# Shaping a nanobody against an acyl-CoA thioesterase

The target is an acyl-CoA thioesterase from Pseudomonadota, a type of enzyme that hydrolyses acyl-CoA thioesters. The site of interest spans helices, strands and neighbouring loops.

Target sequence: MDAYGHLNNTLYFRFFEQARVEWIEQLGFPVRSEAESGPVIIHADCTFLIPVNYPATAEVRLYAGRPGRSSLMTWYELYVEGDERMYASGSAKVVWMHVETGKSAPLPDSVRALFPD

Starting nanobody (VHH) sequence: QVQLVESGGGLVQAGDSLRLSCAASGRSFPIINMAWFRQAPGKEREFVAAIYWGNGKTYYADSVRGRFTISKDNAKNTVNLRMNSLKSEDTAIYYCAATTYYSLYRGQPESAFDYWGQGTQVTVSS

Modelled complex:
Amino acid sequence: MDAYGHLNNTLYFRFFEQARVEWIEQLGFPVRSEAESGPVIIHADCTFLIPVNYPATAEVRLYAGRPGRSSLMTWYELYVEGDERMYASGSAKVVWMHVETGKSAPLPDSVRALFPD
Amino acid sequence: QVQLVESGGGLVQAGDSLRLSCAASGRSFPIINMAWFRQAPGKEREFVAAIYWGNGKTYYADSVRGRFTISKDNAKNTVNLRMNSLKSEDTAIYYCAATTYYSLYRGQPESAFDYWGQGTQVTVSS
Repeated sequence: MDAYGHLNNTLYFRFFEQARVEWIEQLGFPVRSEAESGPVIIHADCTFLIPVNYPATAEVRLYAGRPGRSSLMTWYELYVEGDERMYASGSAKVVWMHVETGKSAPLPDSVRALFPD
Repeated sequence: QVQLVESGGGLVQAGDSLRLSCAASGRSFPIINMAWFRQAPGKEREFVAAIYWGNGKTYYADSVRGRFTISKDNAKNTVNLRMNSLKSEDTAIYYCAATTYYSLYRGQPESAFDYWGQGTQVTVSS
């Protein structure tokens, strides 16, 4: 929270990350260090449209698309409970990388299967 | 631009079983969550069952828990609702619904779904 009682700008990225981690885990792909490969963010952005005033309950919506061999684009929208306006938007480019080598790895099968082409 | 087409509705007797299917088509973001809703004559549309596409986690309305089973077929891009021990109270138009985003929001409110089918009639006679 900043000095005016608004959501701190860096916290938007934390909300987006939470949605992303939970989404990937729900696909059956662990994001913990035990996996052979894991998602790494190589770019992220956020556009702050309407300041979030406390108290508020936020909802993050995550969209995924533009799959490559090892990469995936994700987009985010932030809403506040009881309000239909979009408060923030953002994106992140995700790359799967081998944990031991740091080299790119193919998308997990569970992620690939979401995109029939 | 997801299109949803329900099938499998019809007239059955109480105690019978029926299987509904919903086929999704079109190119857009991948489907993340699919659900069935129903609307009886003179009533508001109500939640029946939902399934998260990735991990297959399911939710059911209390009125159908133990009698209905929702499932998915990734290869056919379909969701199914097997309805056992049907009652006259299950008579309704059944709608398939979908969303193409993941949300941290709890529950399955009707407003969380962006895409809807035209519905299929299920009539249960005594």

All structures and binding effects described here are computed, not measured. Numbering runs sequentially along each chain, without an antibody scheme.

Every substitution is in the binder's recognition loops, CDR1, CDR2 or CDR3. Each candidate is compared with the parent sequence, meaning the best design so far. The starting nanobody has no reliably predicted position on the target.

## CDR3 tyrosines and the neighbouring loops

The first candidate, Phe29His + Tyr101Gln + Tyr102Leu, is predicted to bind the target worse. It replaces aromatic side chains in CDR1 and CDR3 together. Neither it nor the parent sequence docks convincingly, so contacts cannot explain the decline.

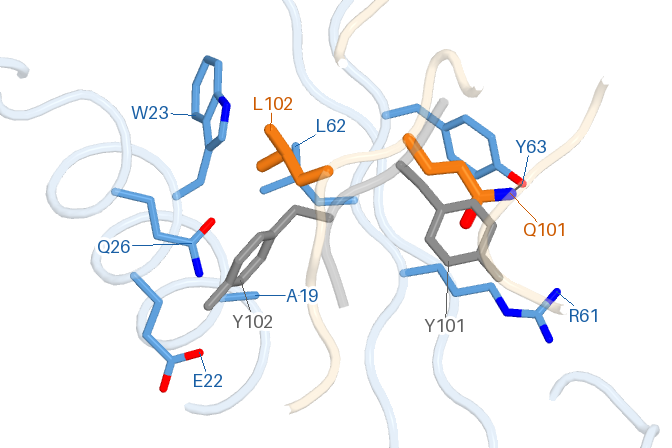
Tyr102Leu + Tyr101Gln near target Glu22, Trp23, Arg61 and Tyr63, with old side chains in gray, new ones in orange and target residues in blue. Dashes in these pictures mark polar contacts in a single prediction; some don't hold up in repeat predictions, and the text doesn't count them.

Tyr102Arg appears detrimental to predicted binding. A flexible, positively charged side chain replaces a CDR3 ring. The placement remains uncertain, but this single change suggests that tyrosine suits the position better.

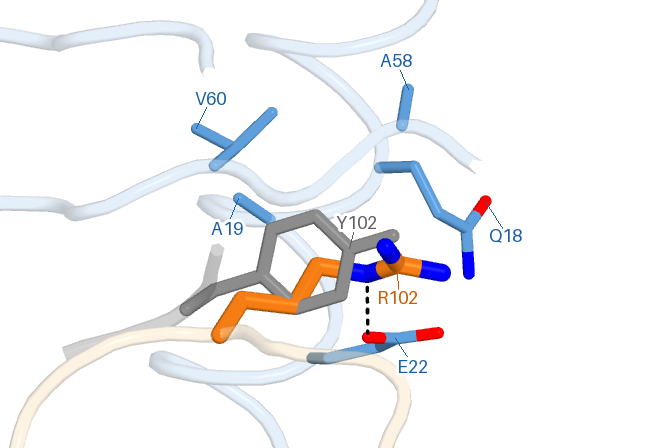
Tyr102Arg near target Gln18, Ala19, Glu22 and Val60, with the old binder laid onto the new pose.

In terms of modelled binding, Arg27His + Pro30Ser + Tyr101Asn makes the binder inferior to the parent sequence. There is still no dependable interface to inspect, and the effects of the CDR1 and CDR3 changes cannot be separated.

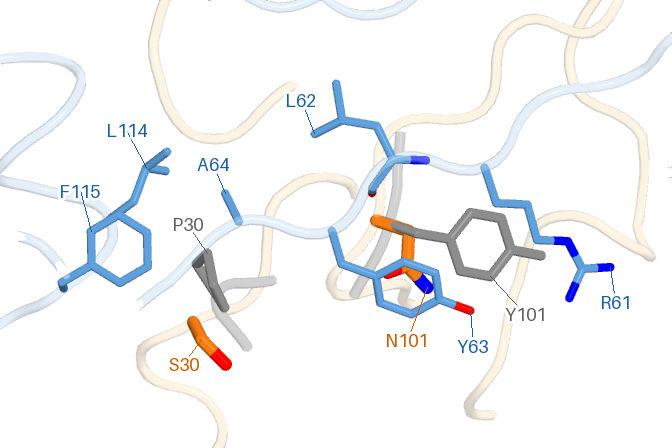
Tyr101Asn + Pro30Ser near target Arg61, Tyr63, Ala64 and Phe115.

With Gly54Gln + Tyr101Asp + Tyr105Arg in place, the binder is expected to bind worse. It gains a side chain in CDR2 and trades CDR3 rings for charges. Its position on the target stays unresolved, leaving the cause open.

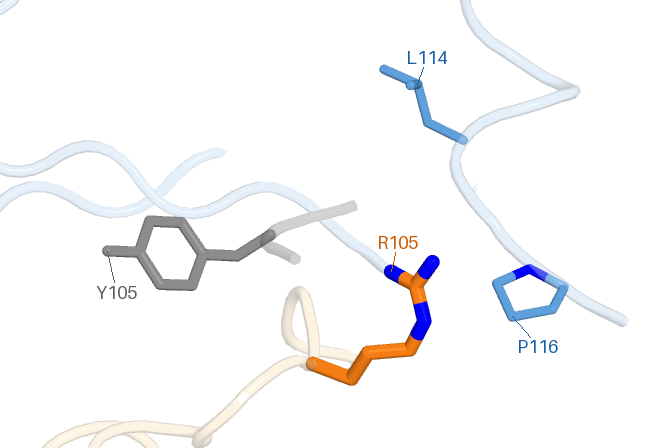
Tyr105Arg near target Leu114 and Pro116, with the old binder laid onto the new pose.

For Tyr101Gly, the prediction is weaker binding. This candidate isolates position 101, although it offers no trustworthy contacts. Glycine removes the ring and loosens the backbone, and either could be costly. The starting nanobody remains the parent sequence.

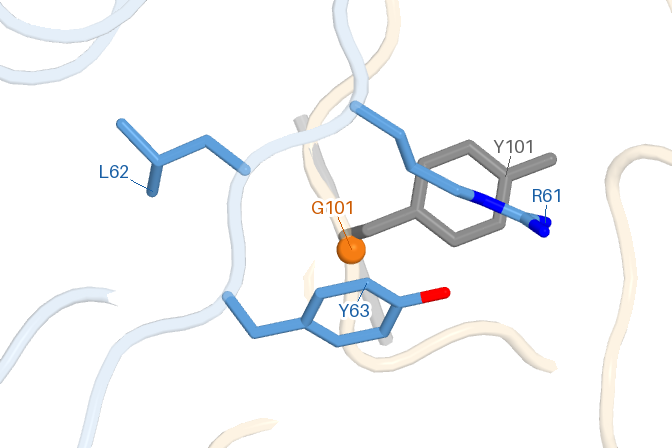
Tyr101Gly near target Arg61, Leu62 and Tyr63.

## CDR2 and the helix around target Gln26

Tyr52Ile appears beneficial to computed binding. The nanobody now adopts a credible pose, with its Ile52 resting against target Gln26. A smaller, branched hydrophobic side chain may fit beside this helix more easily than tyrosine. Ile52 is carried forward.

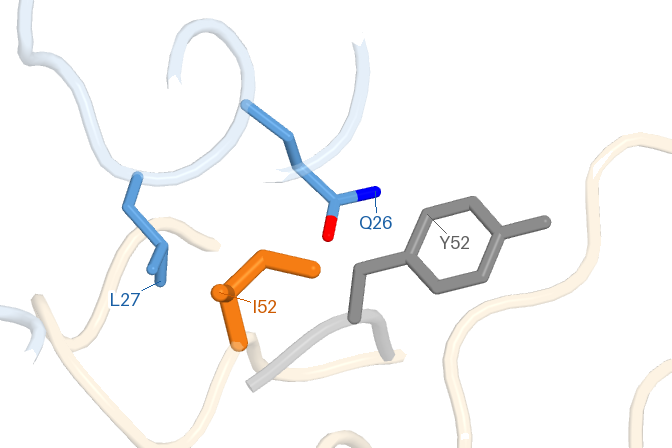
Tyr52Ile beside target Gln26 and Leu27.

Ile52Gly + Asn55Ser + Tyr101Gly leaves the binder far inferior to the parent sequence in predicted binding. In the parent, binder Ile52 touches target Gln26, while binder Asn55 hydrogen-bonds to the backbone of target Gln26 and Leu27 and leans on Leu27. Binder Tyr101 lies against target Arg61 and Tyr63 and hydrogen-bonds to Arg61.

The candidate has no reliable pose. Trimming side chains that face both helix and strand plausibly removes too much support, though no single substitution can take the blame.

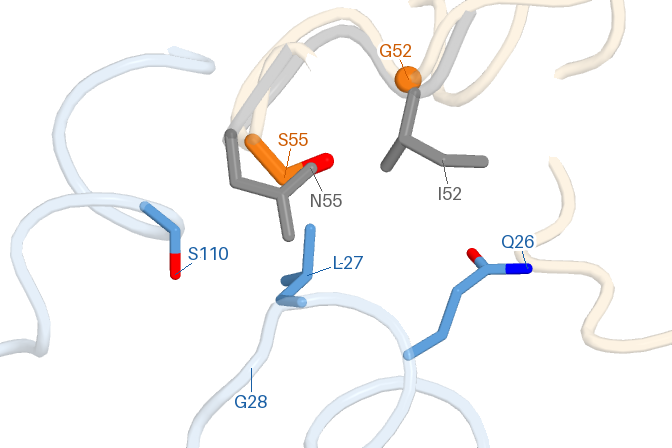
Asn55Ser + Ile52Gly near target Gln26, Leu27 and Gly28, with the variant laid onto the earlier pose.

## CDR1 and the patch around target Ala64 and Phe115

With Pro30Ala in place, the binder is predicted to bind better. Binder Pro30 sits against target Leu114 and Phe115. Alanine keeps those contacts and adds both packing and a backbone-to-backbone hydrogen bond with target Ala64. Proline lacks an amide hydrogen and restricts the chain, so alanine probably frees the backbone to pair with the target.

Elsewhere, binder Arg27 gains a hydrogen bond to the backbone of target Leu114 and contact with Phe115. Binder Ile32 lets go of target Leu114, and binder Asn55 of target Leu27. Ala30 joins the parent sequence.

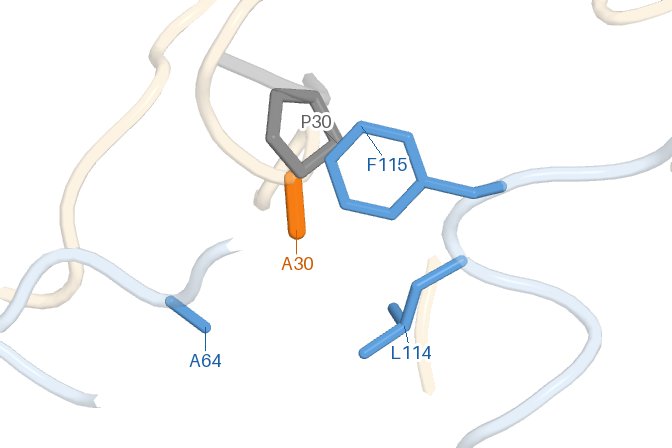
Pro30Ala beside target Ala64, Leu114 and Phe115.

The Ala30Tyr + Ile31Leu + Gly54Asn candidate is computed to bind far worse. Beforehand, binder Ala30 nestles among target Ala64, Leu114 and Phe115, whereas binder Ile31 and Gly54 only graze the target. Afterwards, the pose is uncertain. Tyrosine may be too bulky for such a close backbone approach, but the other substitutions could also contribute.

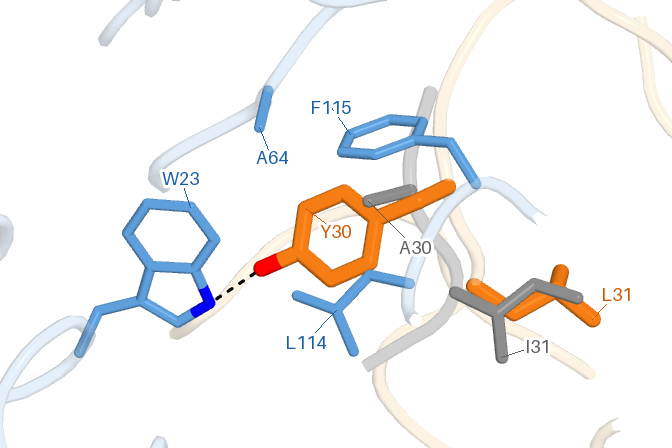
Ala30Tyr + Ile31Leu near target Trp23, Ala64, Leu114 and Phe115.

## CDR3, the target strand and flanking contacts

Arg106Pro appears inconsequential for predicted binding. Neither residue makes a persistent target contact in this comparison, which may explain why such different chemistry is tolerated. The parent sequence keeps Arg106.

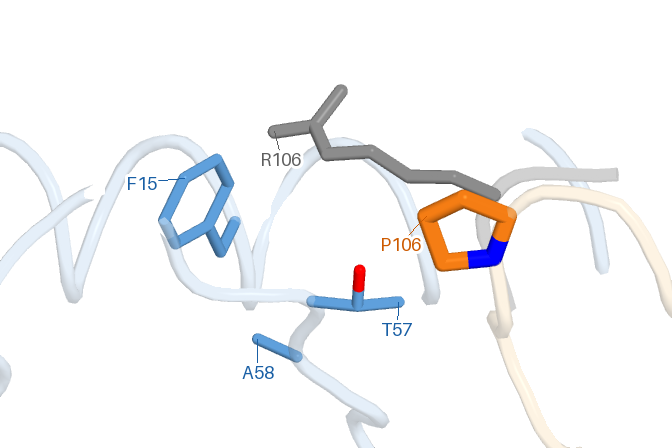
Arg106Pro with target Phe15, Thr57 and Ala58.

In terms of modelled binding, Tyr101Leu makes the binder far inferior to the parent sequence. The tyrosine lies against target Arg61 and Tyr63, and with leucine the docking becomes unreliable. Hydrophobicity alone seems insufficient: a flat ring can pack against arginine and another aromatic in ways that leucine cannot.

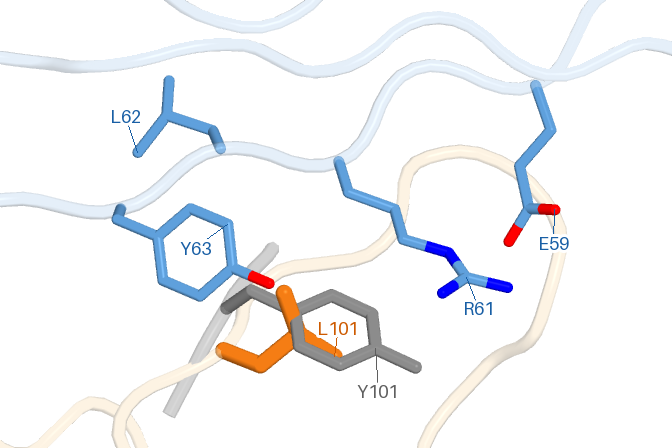
Tyr101Leu near target Glu59, Arg61 and Tyr63.

With Trp53Arg + Leu104Ser + Tyr105Arg, the binder is expected to bind better. Binder Trp53 only brushes target Ala113 and Leu114, whereas Arg53 hydrogen-bonds to their backbones and packs against Leu114. Arginine is a good donor for the carbonyls often exposed at a helix end.

Binder Ser104 gives up leucine's packing with target Gln18 and Ala19. It keeps the backbone pairing with target Val60 and adds packing and further hydrogen bonding there. Binder Arg105 touches target Glu59, as tyrosine does, but brings a complementary charge.

Meanwhile, binder Phe29 reaches target Ala64, binder Tyr102 reaches target Ala19, and binder Arg27 loses its hold on target Leu114 and Phe115. All three substitutions are carried forward, with their separate contributions unknown.

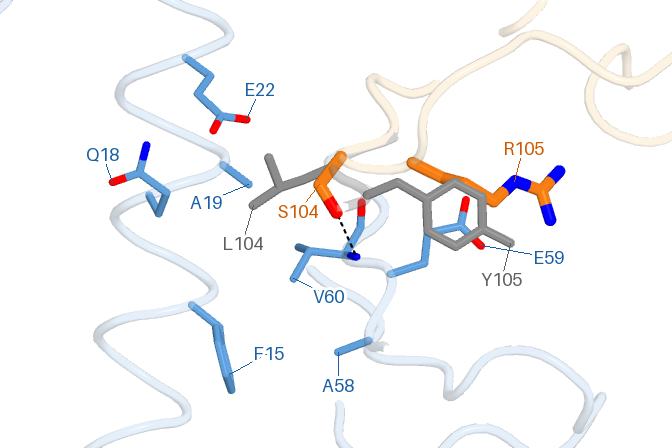
Leu104Ser + Tyr105Arg near target Gln18, Ala19, Glu59 and Val60.

For Tyr101Glu, the prediction is much weaker binding. The ring that meets target Arg61 and Tyr63 is gone, and no dependable pose remains. Glutamate might look like a natural partner for arginine, but opposite charge apparently cannot replace the aromatic packing.

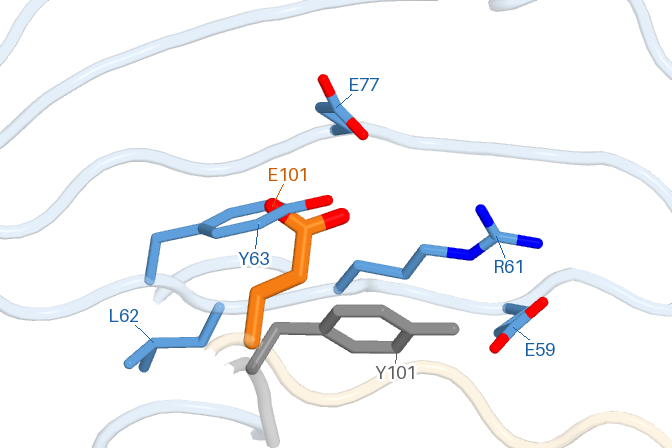
Tyr101Glu near target Glu59, Arg61, Tyr63 and Glu77, with the variant laid onto the earlier pose.

Ile31Glu + Gly54Leu + Tyr101Ile appears severely detrimental to computed binding. In the parent sequence, binder Ile31 now pairs its backbone with that of target Leu114 and touches Pro116. Binder Gly54 skims target Gln26, Leu27 and Leu114, and binder Tyr101 still meets target Arg61 and Tyr63. The candidate cannot be placed with confidence. Losing the tyrosine could be enough, so this says little about the other changes individually.

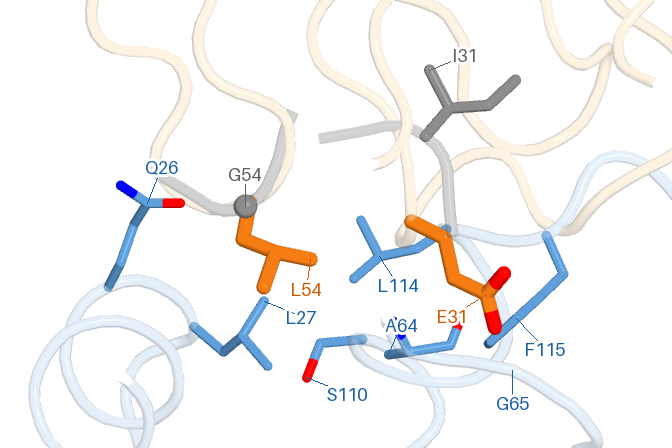
Gly54Leu + Ile31Glu near target Gln26, Leu27, Leu114 and Phe115, with the variant laid onto the earlier pose.

## The ends of CDR3 and the tip of CDR2

Pro109Leu leaves the binder far inferior to the parent sequence in predicted binding. Binder Pro109 has no lasting target contact, yet the pose becomes uncertain without it. Contacts do not explain this, though proline may help hold CDR3 in shape.

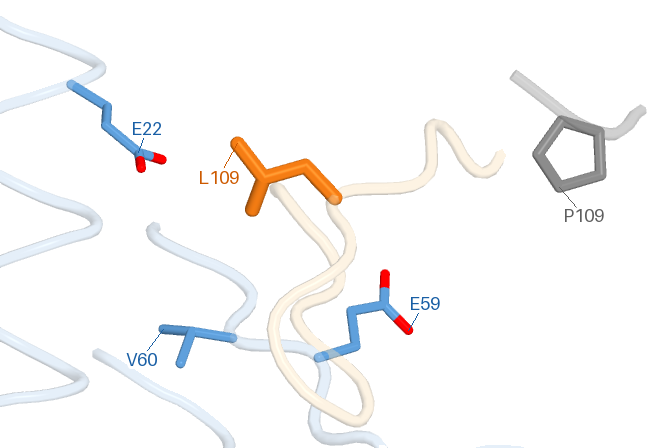
Pro109Leu with target Glu22, Glu59 and Val60, with the variant laid onto the earlier pose.

With Gly54Ala + Thr99Val + Gln108Ser in place, the binder is predicted to bind better. Binder Ala54 packs against target Gln26 and Leu27, which glycine scarcely reaches, so its methyl group may fill a small gap. Binder positions 99 and 108 make no sustained target contact before or after, while binder Arg105 gains contact with target Ala58. Indirect effects on CDR3 may matter, so alanine cannot take sole credit. All three substitutions are kept.

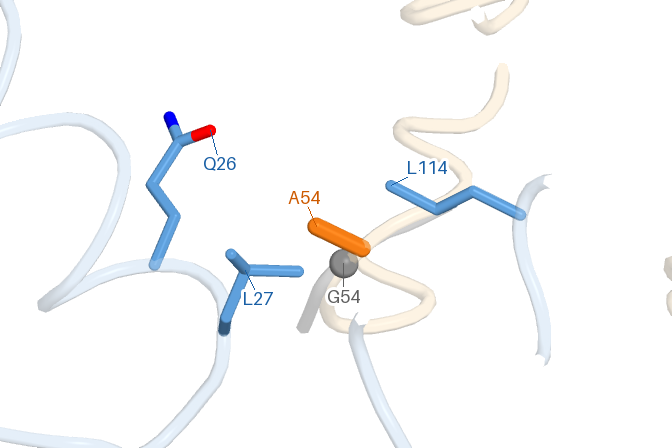
Gly54Ala beside target Gln26, Leu27 and Leu114.

## The whole interface

The best design carries Pro30Ala + Tyr52Ile + Trp53Arg + Gly54Ala + Thr99Val + Leu104Ser + Tyr105Arg + Gln108Ser. It has a confidently modelled interface and is predicted to bind far better than the starting nanobody.

Final sequence: QVQLVESGGGLVQAGDSLRLSCAASGRSFAIINMAWFRQAPGKEREFVAAIIRANGKTYYADSVRGRFTISKDNAKNTVNLRMNSLKSEDTAIYYCAAVTYYSSRRGSPESAFDYWGQGTQVTVSS

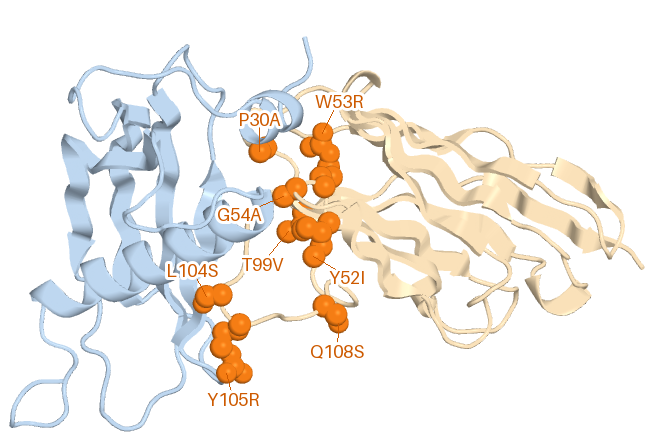
The final complex, with the target in pale blue, the binder in pale orange and side chains that differ from the start as orange spheres.

In CDR3, the predictions favor tyrosines at binder positions 101 and 102. Tyr101 covers target Arg61 and Tyr63. Tyr102 packs against target Ala19, Glu22, Trp23 and Gln26, hydrogen-bonds to Glu22 and pairs with the Leu62 backbone. Small polar residues follow the strand, with binder Ser103 bonding to target Glu59 and binder Ser104 to the target Val60 backbone. Binder Arg105 and Arg106 form salt bridges with target Glu81 and Glu59, respectively, although Arg106 also lies near the like charge of target Arg61 and is replaceable in an earlier parent.

In CDR1, the predictions favor a small residue at binder position 30, with a backbone free to pair with target Ala64. Hydrophobic neighbours support it: binder Phe29 meets target Tyr63 and Trp75, and binder Ile32 meets target Trp23. In CDR2, the favored design sets compact nonpolar Ile52 and Ala54 against the target helix around Gln26. Binder Arg53 and Arg27 both hydrogen-bond to the backbone of target Leu114.

The predictions argue against replacing binder Tyr101, putting arginine at 102 or swapping Pro109 for leucine. More tentatively, because these changes come only in combination, they also disfavor a bulky ring at binder position 30 and removing the side chain at 52.